# Nanobody replacements against nucleoside 2-deoxyribosyltransferase

The target was nucleoside 2-deoxyribosyltransferase from a Chloroflexota bacterium.

Target sequence: MKVYLAARFTRRKEMQAYAEELIALGHGVTARWVTGPPQSSHHPDQVSGHSLAYEERVSVEDLKDVADADCIICFSEQPRETNTRGGRHVEFGLAVAADKRIILVGPRENVFHFLPVVENFRDWAALRKLLGAERAAAR

Starting nanobody, numbered sequentially rather than by an antibody scheme: QVQLVESGGGLVQPRGSLRLSCAASGFTGYITRMSWYRQAPGKEREMVSTIKFLLGKINYSDSVKGRFTISRDNAKNTVYLHMNSLKPEDTAVYYCNAKYRYLSPWGQGTQVTVSS

The predicted pose of the binder on its target:
């Protein structure tokens, strides 16, 4: 299946490792913010270096990457540690509305993480075990 | 084992009505949508109607809009296809399909025959 990874941007290196594991299991990864070329020009602290056209382009790209996926894997944060830009929650909502497979790794951050469609896992190791079993069953 | 069982097919006169049922069993998690498809002899299987469970969104093919109604009974994990104003062109085997995690299981089908 084609997978979009949604997480806090500071976890990008962690997501790159997970993307490699997903590819090794025979999945695709659609998240260009994770698997794309080095992000030296896409710096979250580079406010003065970012044009409106740049922000418009990357936002459309992320939206298309979500739309192209069969499944979203959302990596949550502790509920009280909410100093994030919040884009991952928008991506979660879009994937729910588009009837995609919804996977959450980590604690439920908000009420929508309790939706019956959400498959919740404590950590990546637990999810990897399920995805490995699904791969074996599909052969 | 996940299983879908269709019922309610049969022989009916033109402009008649039928109600198909699809009972889902063995699903331990959330089913995201259920759909009706049909396949006439010598033709490809085609979508008839879909119901998405989370928000209740319903879609119909153009060929059945206004004549067919999909509904569900949450308590029984069952969907229905209410078919009205039936035409000979509606003659087909009707299949139930579900979306469940990575799986898209099918039922065995039920025959609907509209005789002139």
């Amino acid at each position: 299946m084609k997978v979009y990874l949604a997480a806090r941007f500071t976890r990008r290196k962690e997501m790159q490792a997970y993307a490699e594991e997903l590819i090794a299991l025979g999945h695709g990864v659609t998240a260009r913010w994770v698997t794309g070329p080095p992000q030296s020009s896409h710096h979250p602290d580079q406010v003065s270096g970012h044009s409106l056209a740049y922000e418009e382009r990357v936002s459309v790209e992320d939206l298309k990457d979500v739309a192209d996926a069969d499944c979203i894997i959302c990596f949550s944060e502790q509920p009280r540690e909410t100093n994030t830009r919040g884009g991952r929650h928008v991506e979660f909502g879009l994937a729910v509305a588009a009837d995609k497979r919804i996977i959450l790794v980590g604690p439920r951050e908000n009420v929508f993480h309790f939706l019956p469609v959400v498959e919740n896992f404590r950590d990546w190791a637990a999810l990897r075990k399920l995805l490995g079993a699904e791969r074996a069953a599909a052969r | 084992q996940v299983q879908l069982v269709e019922s309610g097919g049969g022989l009916v006169q033109p402009r008649g009505s039928l109600r198909l049922s699809c009972a889902a069993s063995g699903f331990t998690g959330y089913i995201t949508r259920m759909s009706w498809y049909r396949q006439a002899p010598g033709k490809e299987r085609e979508m008839v109607s879909t119901i998405k469970f989370l928000l209740g969104k319903i879609n119909y093919s153009d060929s059945v809009k206004g004549r067919f109604t999909i509904s569900r009974d949450n308590a029984k994990n069952t969907v229905y296809l209410h078919m009205n104003s039936l035409k000979p062109e509606d003659t087909a085997v009707y299949y139930c399909n579900a979306k469940y995690r990575y799986l898209s299981p099918w039922g065995q089908g039920t025959q609907v025959t509209v005789s002139s």

All structures and outcomes here came from computational predictions of the interface, and none was measured in a lab.

## 1. Binder positions 32 and 102

Changing threonine 32 to tyrosine and tyrosine 102 to tryptophan was predicted to be harmful, so the starting design remained the parent. In it, binder Thr32 in CDR1 grazed target Asp99 and Val117, while Tyr102 in CDR3 rested against target Glu134. The mutant could not be placed reliably on the target. Added bulk may have been the problem at either site.

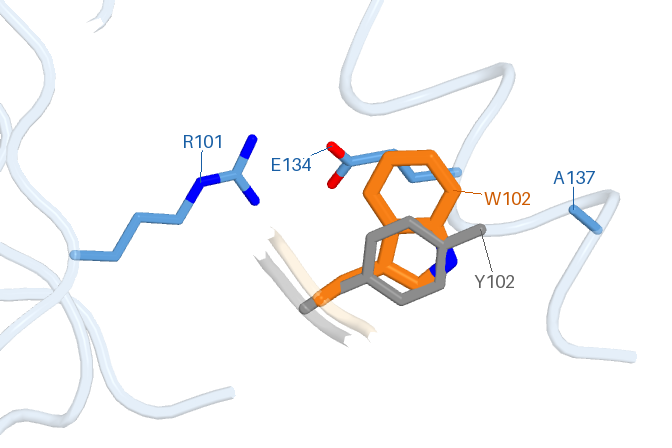
Tyrosine 102 to tryptophan, with the old side chain gray, the new one orange, and target Arg101, Glu134 and Ala137 blue. These views use one predicted model apiece and draw its polar contacts as dashes; the text follows the consensus of the predictions, so the two can differ.

## 2. Binder positions 30 and 102

Tyrosine 30 to valine with tyrosine 102 to histidine was predicted to be harmful and was dropped. The parent's Tyr30, in CDR1, lay against target Pro116 and Val117. Valine might cover this nonpolar patch less well than a ring, but the mutant's placement was uncertain and the histidine could also have been responsible.

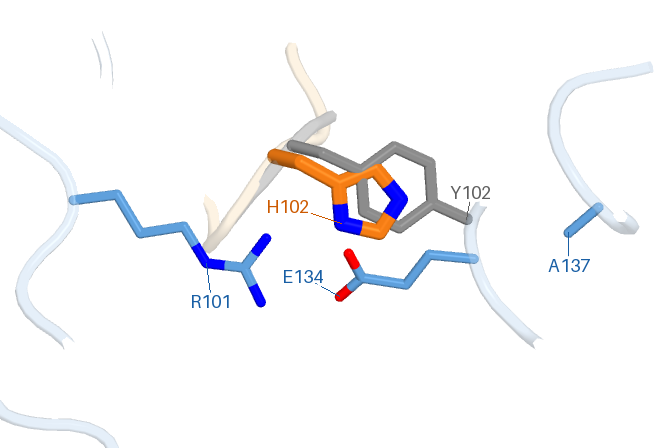
Tyrosine 102 to histidine, overlaid on the parent's pose, with target Arg101, Glu134 and Ala137.

## 3. Binder positions 33, 54, 57 and 102

This mutant combined arginine 33 to histidine, leucine 54 to isoleucine, lysine 57 to proline and tyrosine 102 to tryptophan, a set predicted to be harmful. The parent's Arg33 in CDR1 formed a salt bridge with target Asp99, which the shorter, mostly neutral histidine would struggle to reproduce. In CDR2, Leu54 only brushed the target and Lys57 had no consistent partner. No dependable binding mode emerged to separate the four effects, and the parent stayed.

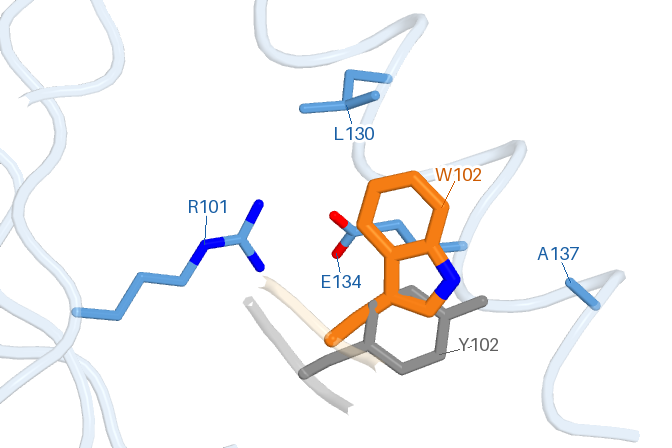
Tyrosine 102 to tryptophan, with target Arg101, Leu130, Glu134 and Ala137.

## 4. Binder positions 30 and 32

A harmful effect was predicted for tyrosine 30 to methionine with threonine 32 to aspartate, and neither was kept. The pair removed the ring beside target Pro116 and Val117 and introduced a negative charge at a position near target Asp99. Poorer packing and repulsion were both plausible, though the new contacts could not be established.

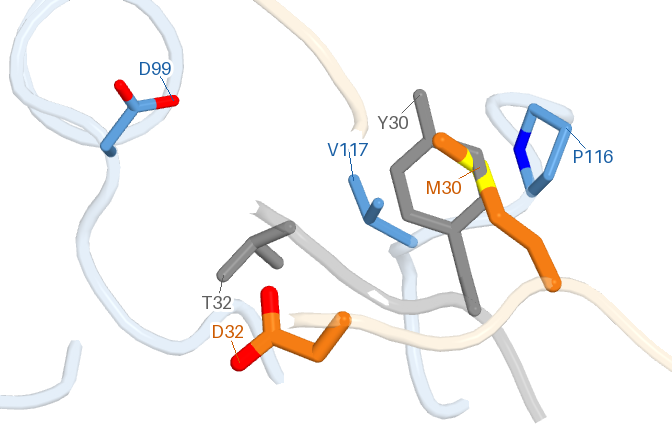
Tyrosine 30 to methionine and threonine 32 to aspartate, with target Asp99, Pro116 and Val117.

## 5. Binder position 101

Arginine 101 to lysine, in CDR3, was predicted to be harmless, but brought no gain and was not adopted. The binder's arginine had formed a salt bridge with target Glu119, whereas lysine lay against Glu119 and the target's own Arg101. The bridge therefore seemed dispensable, at least while a long, positive side chain remained.

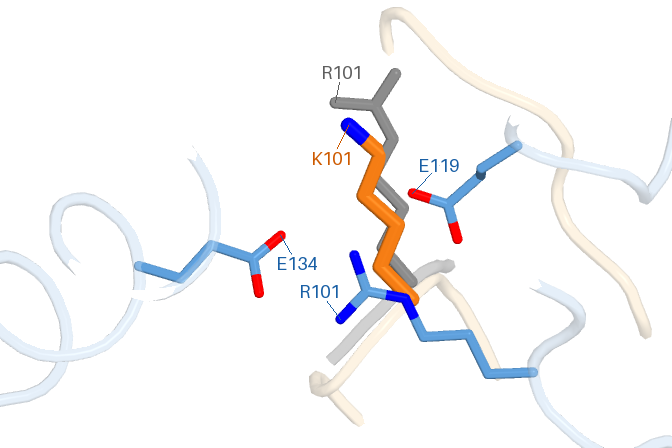
Binder arginine 101 to lysine, with target Arg101, Glu119 and Glu134.

## 6. Binder positions 30, 54, 101 and 102

Together, tyrosine 30 to isoleucine, leucine 54 to glutamate, arginine 101 to leucine and tyrosine 102 to arginine were predicted to be very harmful and were discarded. Target Glu119 lost its positive partner, and binder position 54 became charged where it had skimmed nonpolar target Val96, Leu115 and Val117. Either change could have been costly, but with four replacements and no trustworthy arrangement the cause stayed open.

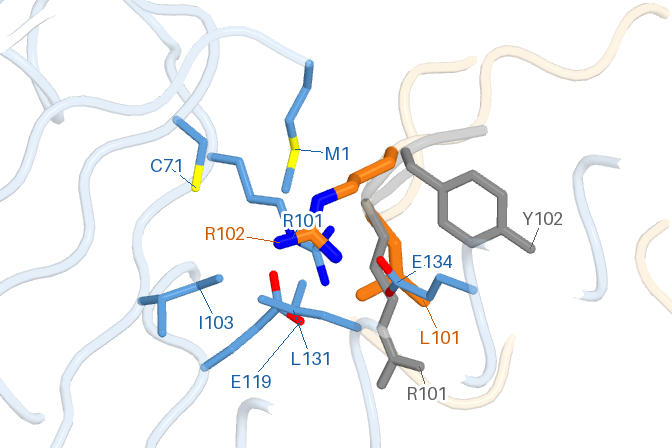
Tyrosine 102 to arginine and arginine 101 to leucine, overlaid on the parent's pose, with target residues including Arg101, Glu119 and Glu134.

## 7. Binder positions 30 and 101

Pairing tyrosine 30 to phenylalanine with arginine 101 to glycine was predicted to be harmful, leaving the parent in place. Phenylalanine preserved the ring that had met target Pro116 and Val117, while glycine removed the side chain that had reached target Glu119 and may have loosened CDR3. Glycine was the likelier cause on chemical grounds, although the mutant's position on the target was unresolved.

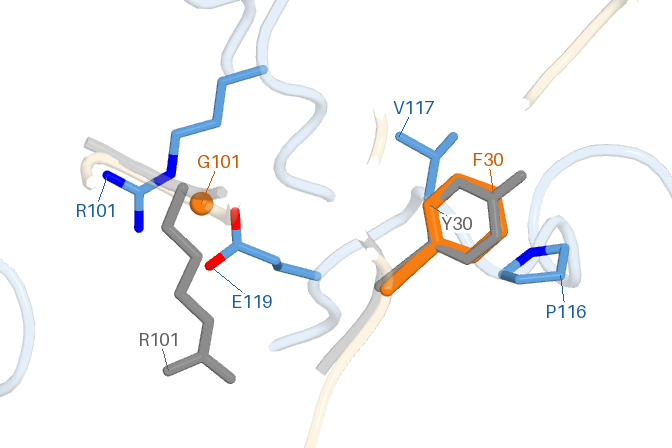
Tyrosine 30 to phenylalanine and arginine 101 to glycine, overlaid on the parent's pose, with target Arg101, Pro116, Val117 and Glu119.

## 8. Binder positions 32 and 102

Threonine 32 to asparagine with tyrosine 102 to serine was predicted to be helpful, and this mutant became the parent. Binder Asn32 formed a hydrogen bond to target Asp99, which threonine had only grazed. Binder Ser102 hydrogen-bonded to target Glu134, where tyrosine had simply leaned on it. Compact hydrogen-bond donors appeared to suit these carboxylates, but neither replacement could be credited alone.

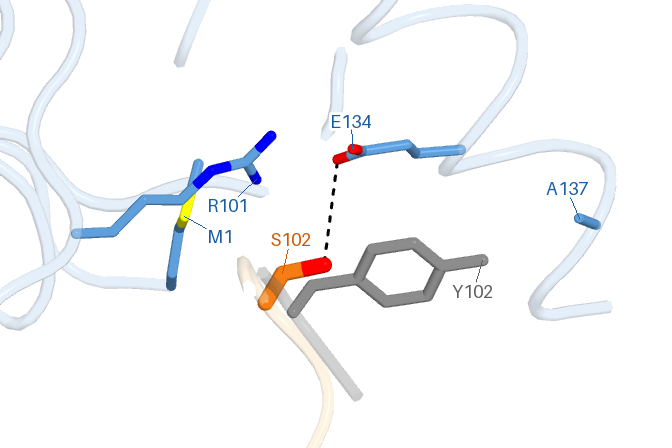
Tyrosine 102 to serine, with target Met1, Arg101, Glu134 and Ala137.

## 9. Binder position 32

On its own, asparagine 32 to lysine was predicted to be very harmful, so asparagine stayed. The parent's hydrogen bond to target Asp99 gave way to a complex that could not be modelled with confidence. Opposite charge was evidently not enough. Lysine may have been too long, or too close to target Lys100 and Arg101.

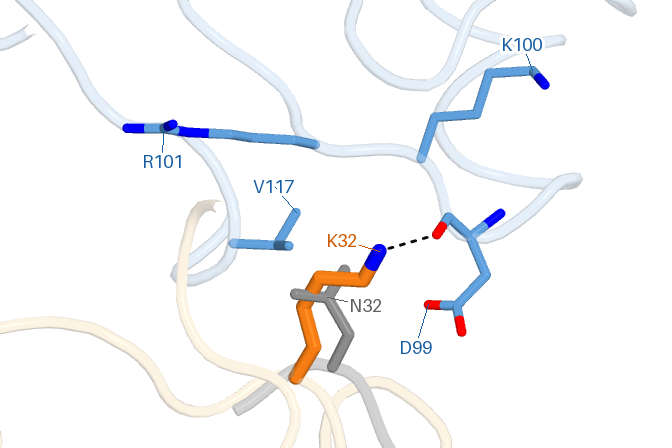
Asparagine 32 to lysine, with target Asp99, Lys100, Arg101 and Val117.

## 10. Binder position 102

Serine 102 to alanine was predicted to be harmless, though it was not carried forward. Alanine made only faint contact with target Met1, Arg101 and Glu134. The hydrogen bond to Glu134 disappeared, as did the one between binder Asn32 and target Asp99. Those bonds were thus unlikely to explain the whole gain in mutant 8, and small size at position 102 may have mattered too.

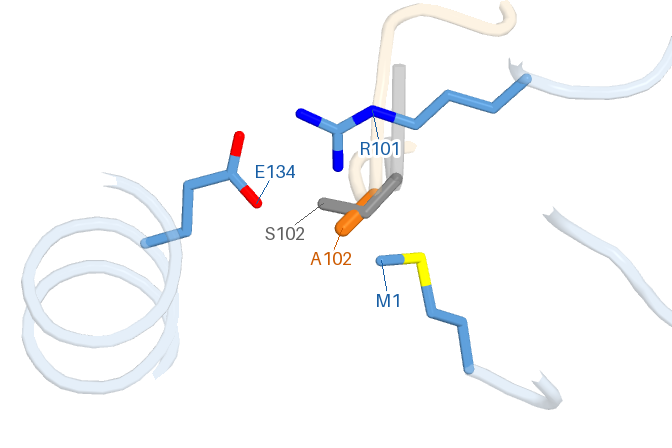
Serine 102 to alanine, with target Met1, Arg101 and Glu134.

## 11. Binder position 99

The prediction for lysine 99 to glycine, in CDR3, was strongly harmful, and lysine was retained. Binder Lys99 had donated a hydrogen bond to the backbone of target Asp99, and without this residue the nanobody found no convincing placement. The lost contact, a more flexible loop, or both could account for that.

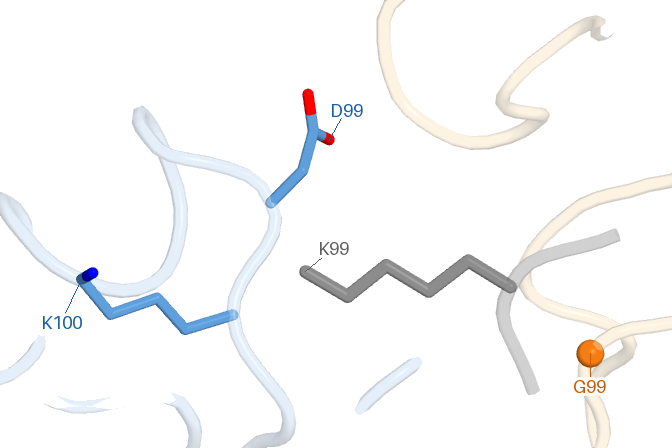
Lysine 99 to glycine, with target Asp99 and Lys100.

## 12. Binder position 30

Tyrosine 30 to phenylalanine was predicted to be helpful and entered the parent. Both rings sat against target Pro116 and Val117, so the contacts did not explain the gain, though a ring without a hydroxyl may better suit a nonpolar patch. The result also pointed toward glycine as the problem in mutant 7, albeit on a different parent.

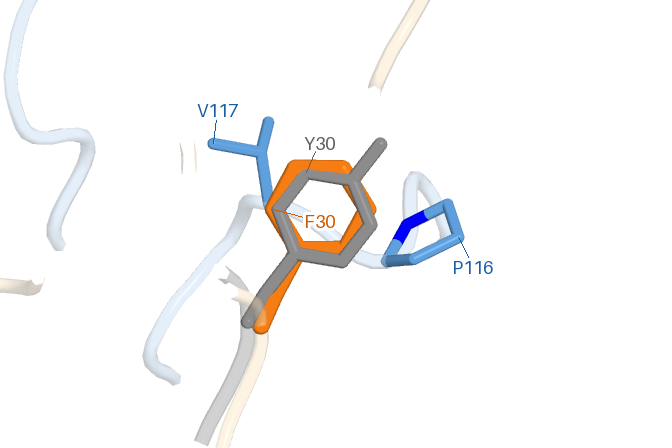
Tyrosine 30 to phenylalanine, with target Pro116 and Val117.

## 13. Binder positions 99 and 102

Combining lysine 99 to arginine with serine 102 to methionine was predicted to be harmful, and the parent stood. Binder Arg99 lacked lysine's bond to the target Asp99 backbone and merely brushed target Asp70. Binder Met102 still lay against target Met1 and Glu134, but without serine's hydrogen bond. New packing between binder Leu54 and target Val117 did not compensate. Since alanine had been tolerated at 102, the arginine or methionine's bulk seemed a likelier cause than the missing hydroxyl.

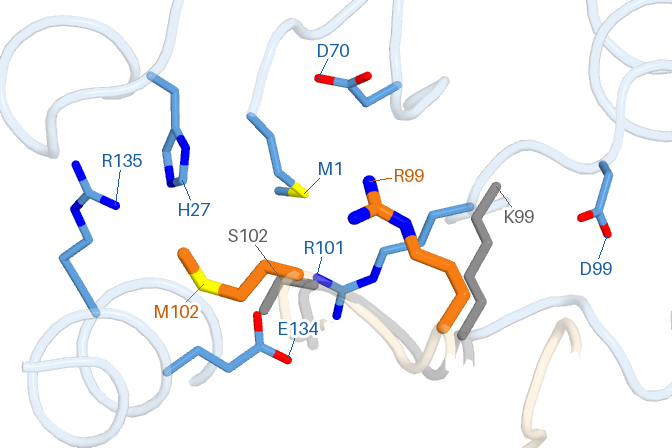
Serine 102 to methionine and lysine 99 to arginine, with target residues including Met1, Asp70, Asp99 and Glu134.

## 14. Binder positions 33, 52, 53 and 104

Arginine 33 to serine, lysine 52 to asparagine, phenylalanine 53 to leucine and serine 104 to glutamate were jointly predicted to be helpful, giving a new parent. At target Asp99, hydrogen bonds from binder Ser33 and from Asn52 in CDR2 replaced the arginine's salt bridge and the lysine's packing. Binder positions 53 and 104 had no lasting target contact before or after.

Elsewhere, binder Asn32 gained a hydrogen bond to the backbone of target Lys100, and binder Leu54 settled against target Pro116 and Val117. Binder Lys99 lost its bond to the target backbone, and the like-charged Arg101 residues of the two chains were no longer close. Shorter side chains around target Asp99 may have allowed a better overall fit, but no replacement was tested separately.

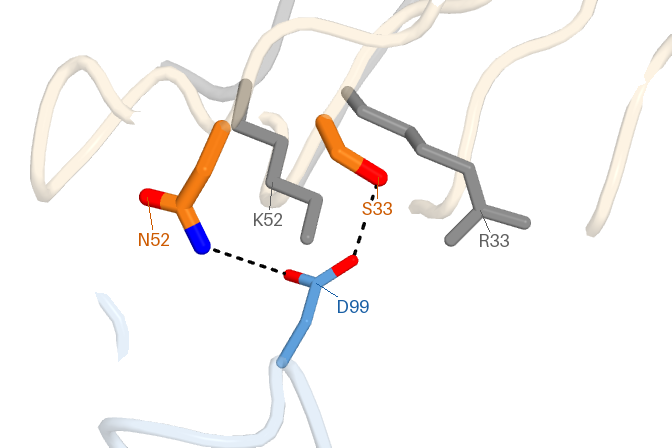
Arginine 33 to serine and lysine 52 to asparagine, with target Asp99.

## 15. Binder positions 30, 32, 33 and 101

The combination of phenylalanine 30 to leucine, asparagine 32 to glycine, serine 33 to tyrosine and arginine 101 to tyrosine was predicted to be very harmful and was set aside. It altered the binder's partners for target Pro116 and Val117, the Lys100 backbone, Asp99 and Glu119 all at once. The resulting model was too uncertain to show which change mattered most.

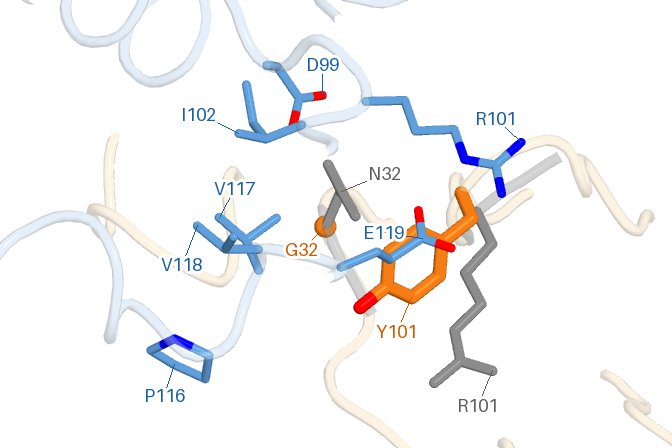
Arginine 101 to tyrosine and asparagine 32 to glycine, overlaid on the parent's pose, with target residues including Asp99, Arg101, Val117 and Glu119.

## What the predictions favored

Mutant 14, which inherited the replacements of mutants 8 and 12, was the best design. It was predicted to be far better than the start, with moderate confidence in its interface.

Final sequence: QVQLVESGGGLVQPRGSLRLSCAASGFTGFINSMSWYRQAPGKEREMVSTINLLLGKINYSDSVKGRFTISRDNAKNTVYLHMNSLKPEDTAVYYCNAKYRSLEPWGQGTQVTVSS

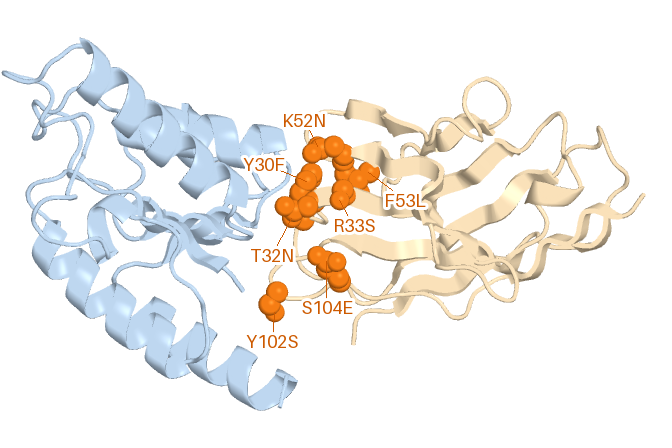
The final complex, with the target pale blue, the binder pale orange, and side chains that differ from the start as orange spheres.

The predictions favored nonpolar cover for target Pro116 and Val117, supplied by binder Phe30 and Leu54, with phenylalanine preferred to tyrosine. Around target Asp99 they favored compact hydrogen-bond donors: binder Ser33 and Asn52 engaged that residue, and Asn32 reached the neighboring target Lys100 backbone, although all three arrived in combined replacements. Binder Lys99 completed the cluster with a salt bridge to target Asp99. A long, positive arginine or lysine suited binder position 101 beside target Glu119, and a small serine or alanine suited position 102 beside target Glu134.

The clearest things to avoid in the binder were lysine at 32 and glycine at 99, each predicted to be very harmful alone. On the weaker evidence of combined replacements, the predictions also disfavored losing the aromatic ring at 30, removing the positive charge at 101, and placing bulky side chains at 102.